A phenylalanine in a loop of the target, a GST C-terminal domain-containing protein from Pseudictyota dubia, is the most distinctive residue of this site: framework, CDR2 and CDR3 side chains of the starting nanobody all gather around its ring. The structures and binding effects described here are plausible, but they are computed rather than measured.

Target: MQRYAAKKAGFYPTDDIDALVCDECCDTLEEFLLKFPFAAKDEEEKKAKRAEFVKGPMTEISKFIEQKIQDAGGKGFVASGPSVADIMLMVNVKSVESGFMDYINTDFYTNYPGITAVTTAMKEHPKVKAYYDSLN

Starting nanobody: QVQLQESGGGLVQAGGSLRLSCAASGTVDRFTVTGWYRQAPGKQREWVAGILGGEYPSYADFVKGRFTISRDNAKNTVFLQMNSLKPEDTAVYYCNRWHLLYEGLGEPWGKGTQVTVSS

This is the structural model for those sequences.
Amino acid sequence: MQRYAAKKAGFYPTDDIDALVCDECCDTLEEFLLKFPFAAKDEEEKKAKRAEFVKGPMTEISKFIEQKIQDAGGKGFVASGPSVADIMLMVNVKSVESGFMDYINTDFYTNYPGITAVTTAMKEHPKVKAYYDSLN
Amino acid sequence: QVQLQESGGGLVQAGGSLRLSCAASGTVDRFTVTGWYRQAPGKQREWVAGILGGEYPSYADFVKGRFTISRDNAKNTVFLQMNSLKPEDTAVYYCNRWHLLYEGLGEPWGKGTQVTVSS
Repeated sequence: MQRYAAKKAGFYPTDDIDALVCDECCDTLEEFLLKFPFAAKDEEEKKAKRAEFVKGPMTEISKFIEQKIQDAGGKGFVASGPSVADIMLMVNVKSVESGFMDYINTDFYTNYPGITAVTTAMKEHPKVKAYYDSLN
Repeated sequence: QVQLQESGGGLVQAGGSLRLSCAASGTVDRFTVTGWYRQAPGKQREWVAGILGGEYPSYADFVKGRFTISRDNAKNTVFLQMNSLKPEDTAVYYCNRWHLLYEGLGEPWGKGTQVTVSS
């Protein structure tokens, strides 16, 4: 569903290989949320579960994403311009940096220069800004 | 199709309390958050608190320990209990929905509800 909306907004690749890469990265970013320990009985359990998530799935996913960005030349997941995968990455990183993900260091992504560069560039990308401006 | 309607604002002295309400219906998917933003004059709208699935609240740092978000599932209403209010909390408070992956699932912004905290 969200990928269909991305196509209508011009954020889904038209090249078949680029679309496969985009879809793989979107699935990986969805996996982050599927594995995220939202449920906890108290703050102590929440802190412990999130620490384990950071050391395990979050690190594994972040390494995978970082490698994909580097393999594509460092400017995003696909060379043709911003895709829905880049937008999902930007939103996921903003969720961590905002403090929405309690007990996870807001500076976690400073260890991932590709992720940092792409998300910073997406915030300033004219097409991305125009899209979010049109939602207001 | 979903409408979000804010209420419960007002004028209160510093240290006081207010309870905001957001009448909202339906859930769009498992990663959709219902919650609150605020906008002070001359500032950008900023996130305050959100609740996922009625059970998983989260808060911006500047309100932790003072604000509590909850959902009454029977009434499809999300509440923001605001305690220990400070003049810095003065803003128009908006209820909205957003997505943890896509962000762009919210309805158009409503009128909001004014909260004014006097010193």

Numbering is sequential along each chain, not by an antibody scheme. That phenylalanine is target Phe100, and it meets binder Trp47, Ser58, Trp98 and Leu100. Every change is made in the binder, and each mutant is compared with the best design so far, called the template.

Leu52Phe/Ser58Leu alters CDR2, where Leu52 rests on target Phe38, and Ser58 touches target Phe100 and hydrogen-bonds to its backbone. The mutant is a far poorer predicted binder, with no reliable docked structure. Leucine cannot make the serine's hydrogen bond, and both larger side chains may crowd the target's rings.

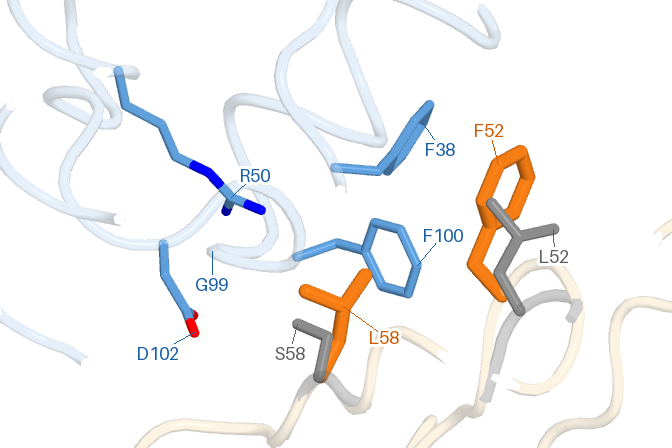
Leu52Phe/Ser58Leu near target Phe38 and Phe100, with old side chains gray, new ones orange and target residues blue. These views use one predicted model apiece and draw its polar contacts as dashes; the text goes by what most predictions agree on, which may be fewer bonds.

Leu52Glu/Tyr102Leu replaces the same leucine along with CDR3 Tyr102, which lies against target Gln2 and Met88 and hydrogen-bonds to target Glu30. Predicted affinity decreases sharply, and the binding mode becomes uncertain. A carboxylate probably suits the nonpolar face of target Phe38 poorly, while leucine lacks the tyrosine's hydroxyl.

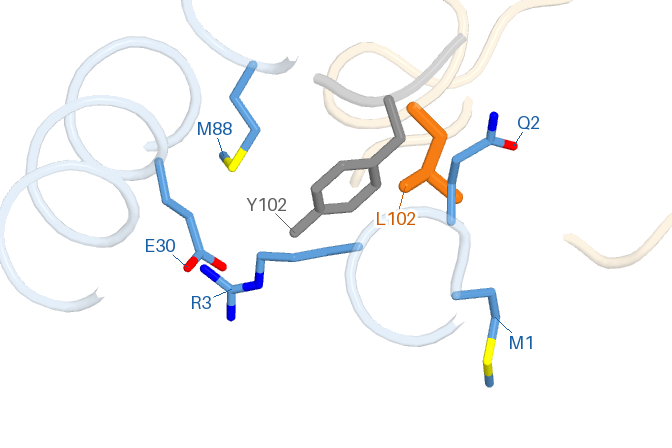
Tyr102Leu beside target Gln2, Glu30 and Met88.

Tyr56Trp/Tyr102Asp changes that tyrosine and CDR2 Tyr56, which covers target Phe38 and Ala39. The predicted effect is strongly negative. No dependable pose emerges, but aspartate would give up ring packing and could repel target Glu30, and tryptophan may fit less well than tyrosine.

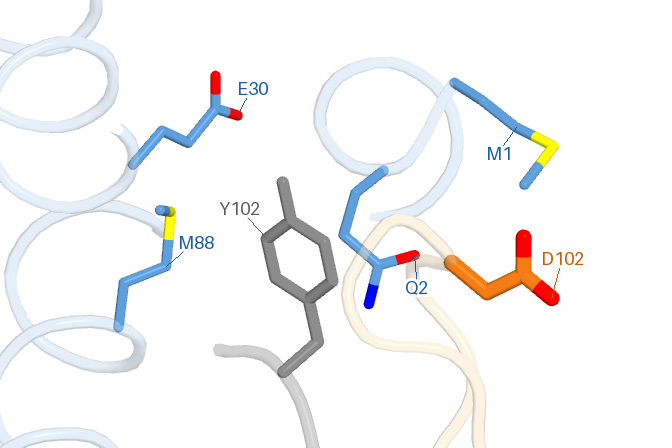
Tyr102Asp among target Gln2, Glu30 and Met88.

In Leu101Pro/Tyr102Arg, the tyrosine goes together with its neighbor Leu101, which contacts target Glu30, Leu33 and Met88. This mutant scores far below the template and cannot be placed with confidence. Proline may distort CDR3, and any attraction between arginine and target Glu30 seems insufficient to compensate.

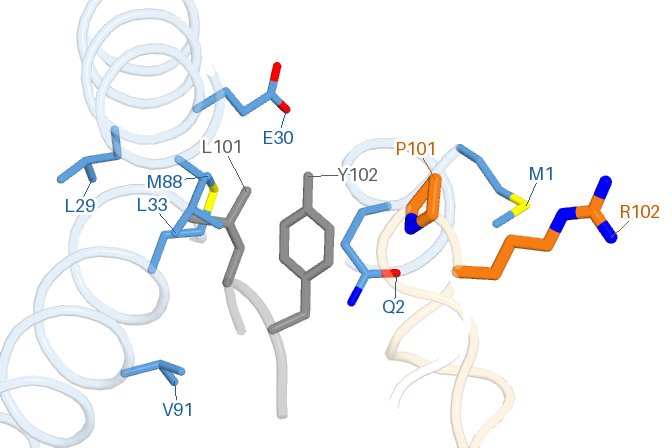
Leu101Pro/Tyr102Arg with target Gln2, Glu30, Leu33 and Met88.

Phe31Leu/Ser58Arg removes the CDR1 ring lying on target Leu33 and Leu34, as well as the serine bonded to the backbone of target Phe100. The pair is predicted to destabilize the complex severely, leaving its geometry unresolved. Leucine offers less nonpolar surface, and arginine may be too long for the serine's place.

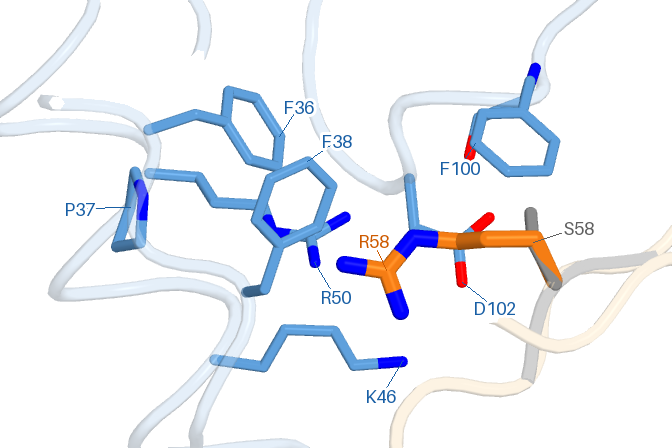
Ser58Arg near target Lys46, Arg50, Phe100 and Asp102.

Ser58Lys/Leu101Arg puts positive charges in place of the serine at target Phe100 and the leucine at target Glu30, Leu33 and Met88. The result is a much poorer predicted binder without a trustworthy pose. Although the target has acidic residues near both positions, the cost of burying long, charged side chains probably dominates.

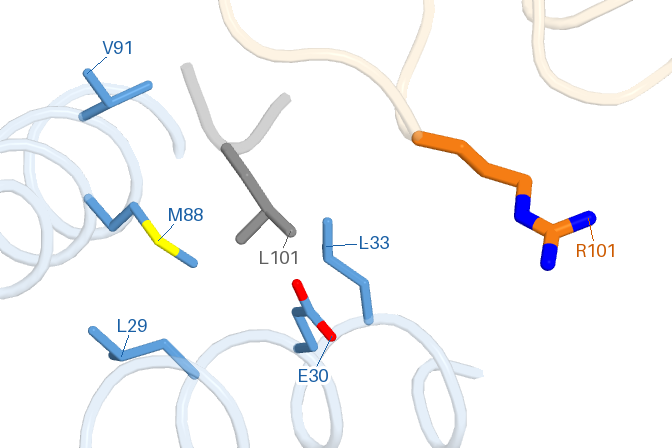
Leu101Arg beside target Glu30, Leu33 and Met88.

Arg30Ser/Tyr102Arg changes a CDR1 arginine that only grazes target Leu34, plus the tyrosine at target Gln2, Glu30 and Met88. Predicted affinity decreases steeply, and no clear pose is found. Since Arg30 makes so little contact, losing the tyrosine is the likelier cause, though neither change is tested alone.

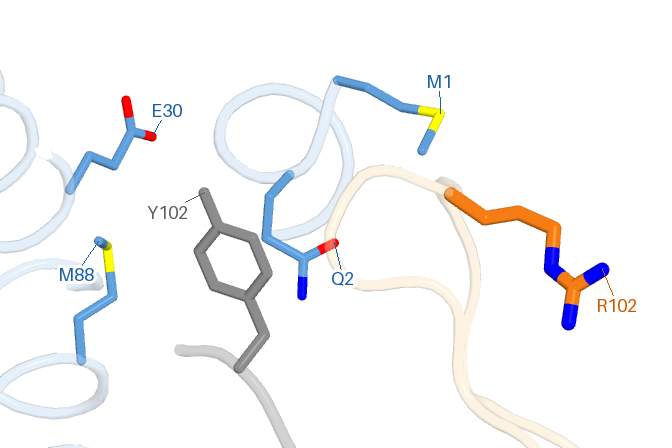
Tyr102Arg beside target Gln2, Glu30 and Met88.

Phe31Asn/Tyr56Arg exchanges the rings on target Leu33 and Leu34 and on target Phe38 and Ala39 for polar side chains. The mutant scores well below the template, with its position on the target in doubt. Both target patches are nonpolar and probably offer little in return for stripping water from an amide or a guanidinium group.

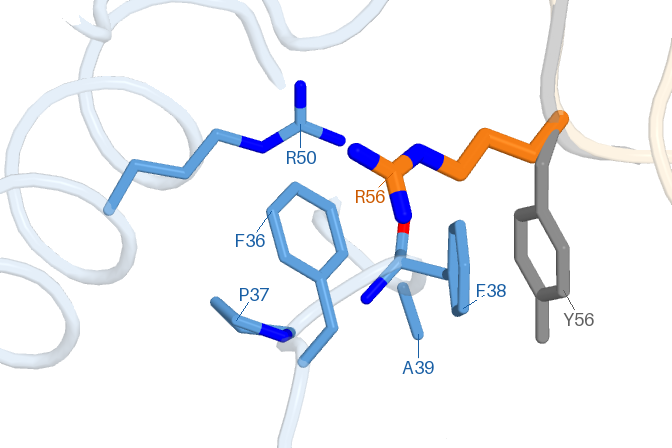
Tyr56Arg near target Phe38, Ala39 and Arg50.

Glu103Val/Gly104Met lies further along CDR3. Glu103 touches target Val91 and forms a salt bridge with target Lys94, while Gly104 brushes target Leu135. The predicted effect is positive, and this mutant becomes the template.

Val103 sits against target Ile87, Met88 and Val91, and its backbone hydrogen-bonds to target Gln2. The backbones of Met104 and Gly106 bond to target Tyr131, Trp109 makes a main-chain bond with target Leu135, and Trp47 reaches target Gly99. Nonpolar packing and backbone bonds apparently outweigh the loss of the salt bridge and of Tyr102's contact with target Met88, although the shares of the two changes cannot be separated.

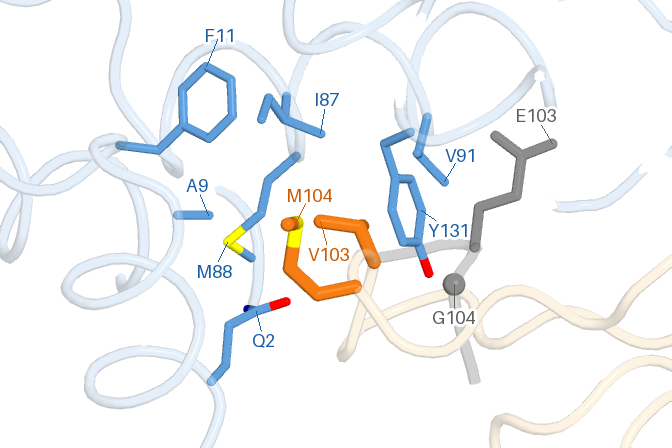
Glu103Val/Gly104Met with target Gln2, Ile87, Met88, Val91 and Tyr131.

Gly50Trp/Leu52Ile alters a CDR2 glycine that scarcely meets target Phe100 and the leucine on target Phe38. It is predicted to destabilize the complex greatly. Trp50 and Ile52 both contact target Phe100, as does Trp98, and Ile52 keeps target Phe38. However, Trp47 loses target Gly99 and Phe100, and Ser58 loses its hydrogen bond to the target backbone. The added bulk seems to displace better contacts than it creates.

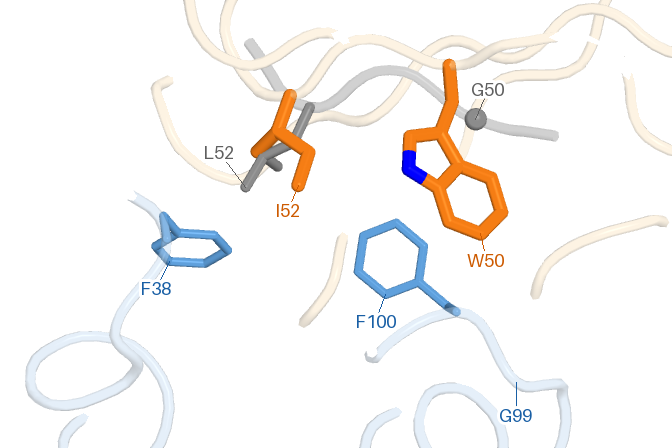
Gly50Trp/Leu52Ile against target Phe38, Gly99 and Phe100.

Leu100Asp/Tyr102Trp replaces the CDR3 leucine lying on target Leu33 and Phe38, and the tyrosine, which now packs only against target Gln2. The mutant scores far below the template and yields no credible pose. Aspartate would bring a charge into a hydrophobic patch, which could mask any effect of the larger ring.

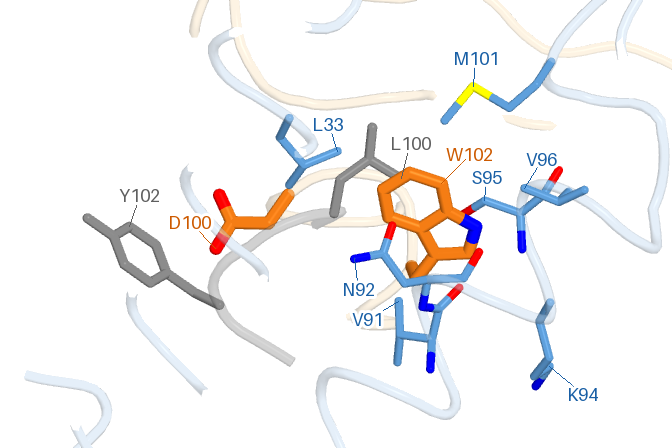
Leu100Asp/Tyr102Trp near target Leu33, Val91 and Ser95.

Tyr56Pro/His99Pro substitutes proline for the ring on target Phe38 and Ala39 and for a CDR3 histidine in marginal contact with target Val91. The predicted effect is heavily negative, and the docking is unreliable. Besides removing the tyrosine's packing, the prolines may force both loops out of shape.

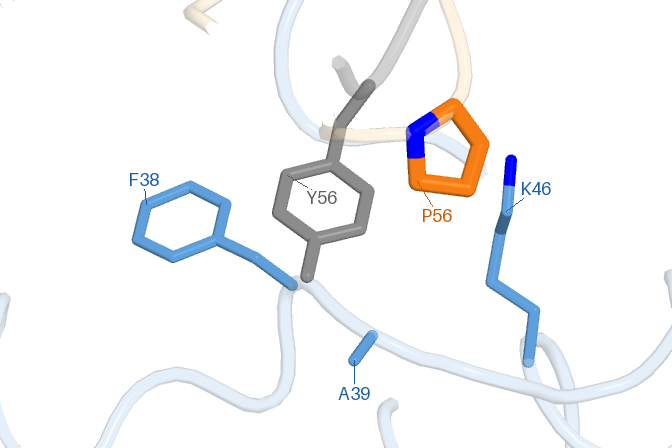
Tyr56Pro beside target Phe38, Ala39 and Lys46.

Leu100Ile/Gly106Ser changes the leucine on target Leu33 and Phe38 and the glycine whose backbone bonds to target Tyr131. The mutant is a far poorer predicted binder, lacking a well-defined pose. The contacts do not explain so large an effect from such mild changes; branching near the backbone or lost glycine flexibility might disturb CDR3.

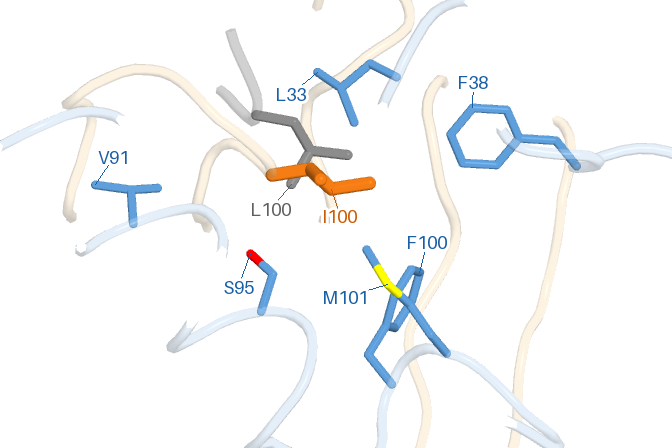
Leu100Ile among target Leu33, Phe38, Val91 and Phe100.

Tyr56Arg/Val103Tyr replaces the ring on target Phe38 and Ala39 and the valine on target Ile87, Met88 and Val91. Predicted affinity decreases greatly, and the arrangement of the complex is uncertain. Tyrosine may be too large for the valine's niche, but Tyr56Arg also appeared in an earlier poor mutant and could account for the loss itself.

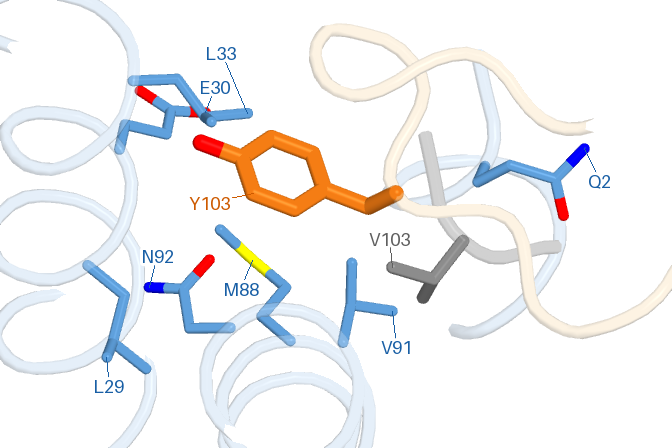
Val103Tyr near target Gln2, Leu33, Met88 and Val91.

Glu107Asp/Pro108Lys changes two residues at the end of CDR3, each in only glancing contact with target Leu135. The pair is predicted to stabilize the complex substantially and is carried into the template.

Asp107 forms a salt bridge with target Lys94, the former partner of Glu103, and Lys108 hydrogen-bonds to target Asn136 and the backbone of target Leu135. Elsewhere, the Tyr59 backbone bonds to target Asp102, Lys64 pairs with target Glu43, and Trp98 packs against target Phe100. Gly106 and Trp109 lose their backbone bonds. The gain probably reflects polar groups finding partners at the rim, together with a small resettling of the binder, and cannot be assigned to either change.

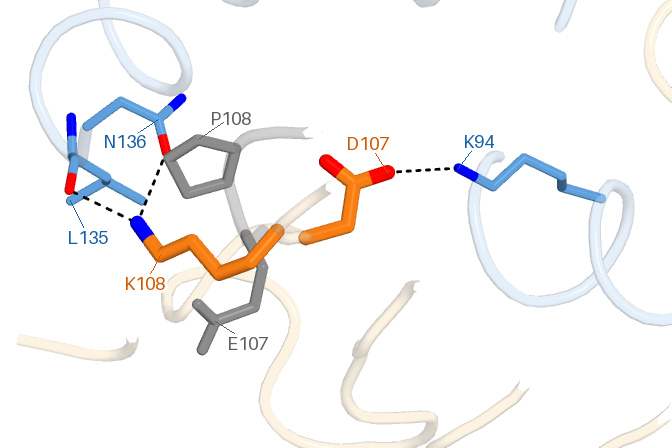
Glu107Asp/Pro108Lys with target Lys94, Leu135 and Asn136.

Val33Ile/Ser58His enlarges two residues that touch target Phe100; in this template Ser58 hydrogen-bonds both to that residue's backbone and to target Asp102. The mutant scores below the template. Both new side chains preserve these contacts, and Trp98 gains target Val91, Lys94 and Ser95. Yet Trp47 loses target Ser98, and the backbones of Pro57 and Tyr59 lose their bonds to target Lys46 and Asp102, suggesting that the extra volume nudges CDR2 away.

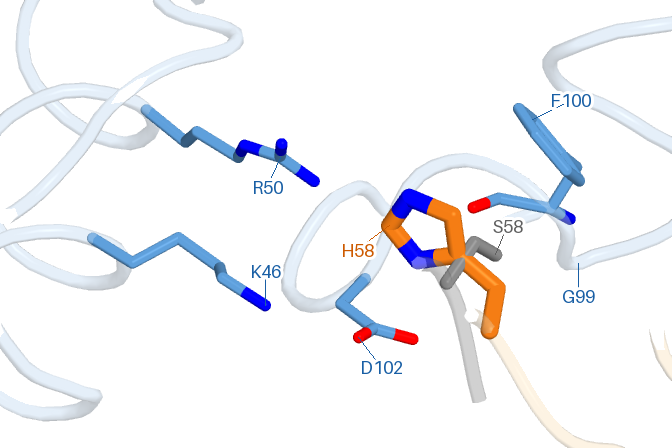
Val33Ile/Ser58His at position 58, with target Lys46, Phe100 and Asp102.

The best design is therefore Glu103Val/Gly104Met/Glu107Asp/Pro108Lys, a far better predicted binder than the start, with a confidently modelled interface. In it, Met104 also packs against target Gln2, Ala5, Ala6, Phe11, Val84 and Tyr131.

Final nanobody: QVQLQESGGGLVQAGGSLRLSCAASGTVDRFTVTGWYRQAPGKQREWVAGILGGEYPSYADFVKGRFTISRDNAKNTVFLQMNSLKPEDTAVYYCNRWHLLYVMLGDKWGKGTQVTVSS

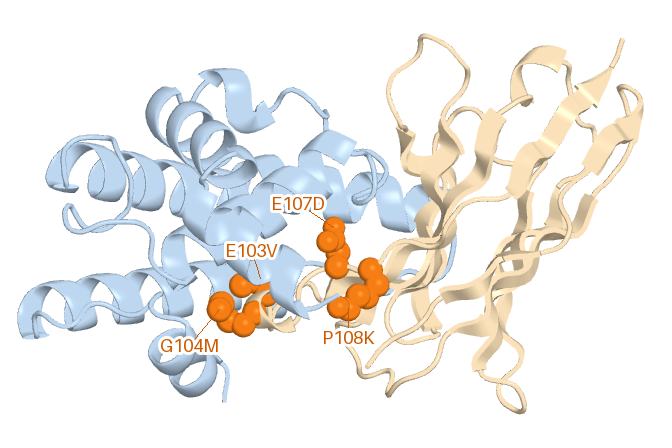
The final complex, with the target pale blue, the binder pale orange and side chains that differ from the start as orange spheres.

The predictions favor keeping the binder's hydrophobic contacts with target Leu33, Phe38 and Phe100: rings at Phe31, Trp47, Tyr56 and Trp98, and aliphatic side chains at Val33, Leu52, Leu100 and Leu101. They also favor retaining Tyr102 by target Gln2, and small residues at Gly50 and Ser58, the latter able to hydrogen-bond to the target's loop. Because all changes come in pairs, these individual preferences remain inferences.

The predicted gains lie in the later part of CDR3: a compact nonpolar residue at 103 for target Ile87, Met88 and Val91, a longer one at 104, an acid at 107 for target Lys94, and a hydrogen-bond donor at 108 for the target's C-terminal residues. Charge is favored at the rim, as with binder Lys64 near target Glu43 and Asp102. The predictions argue against charges on the nonpolar patches, new prolines in the contact loops, and added bulk around target Phe100.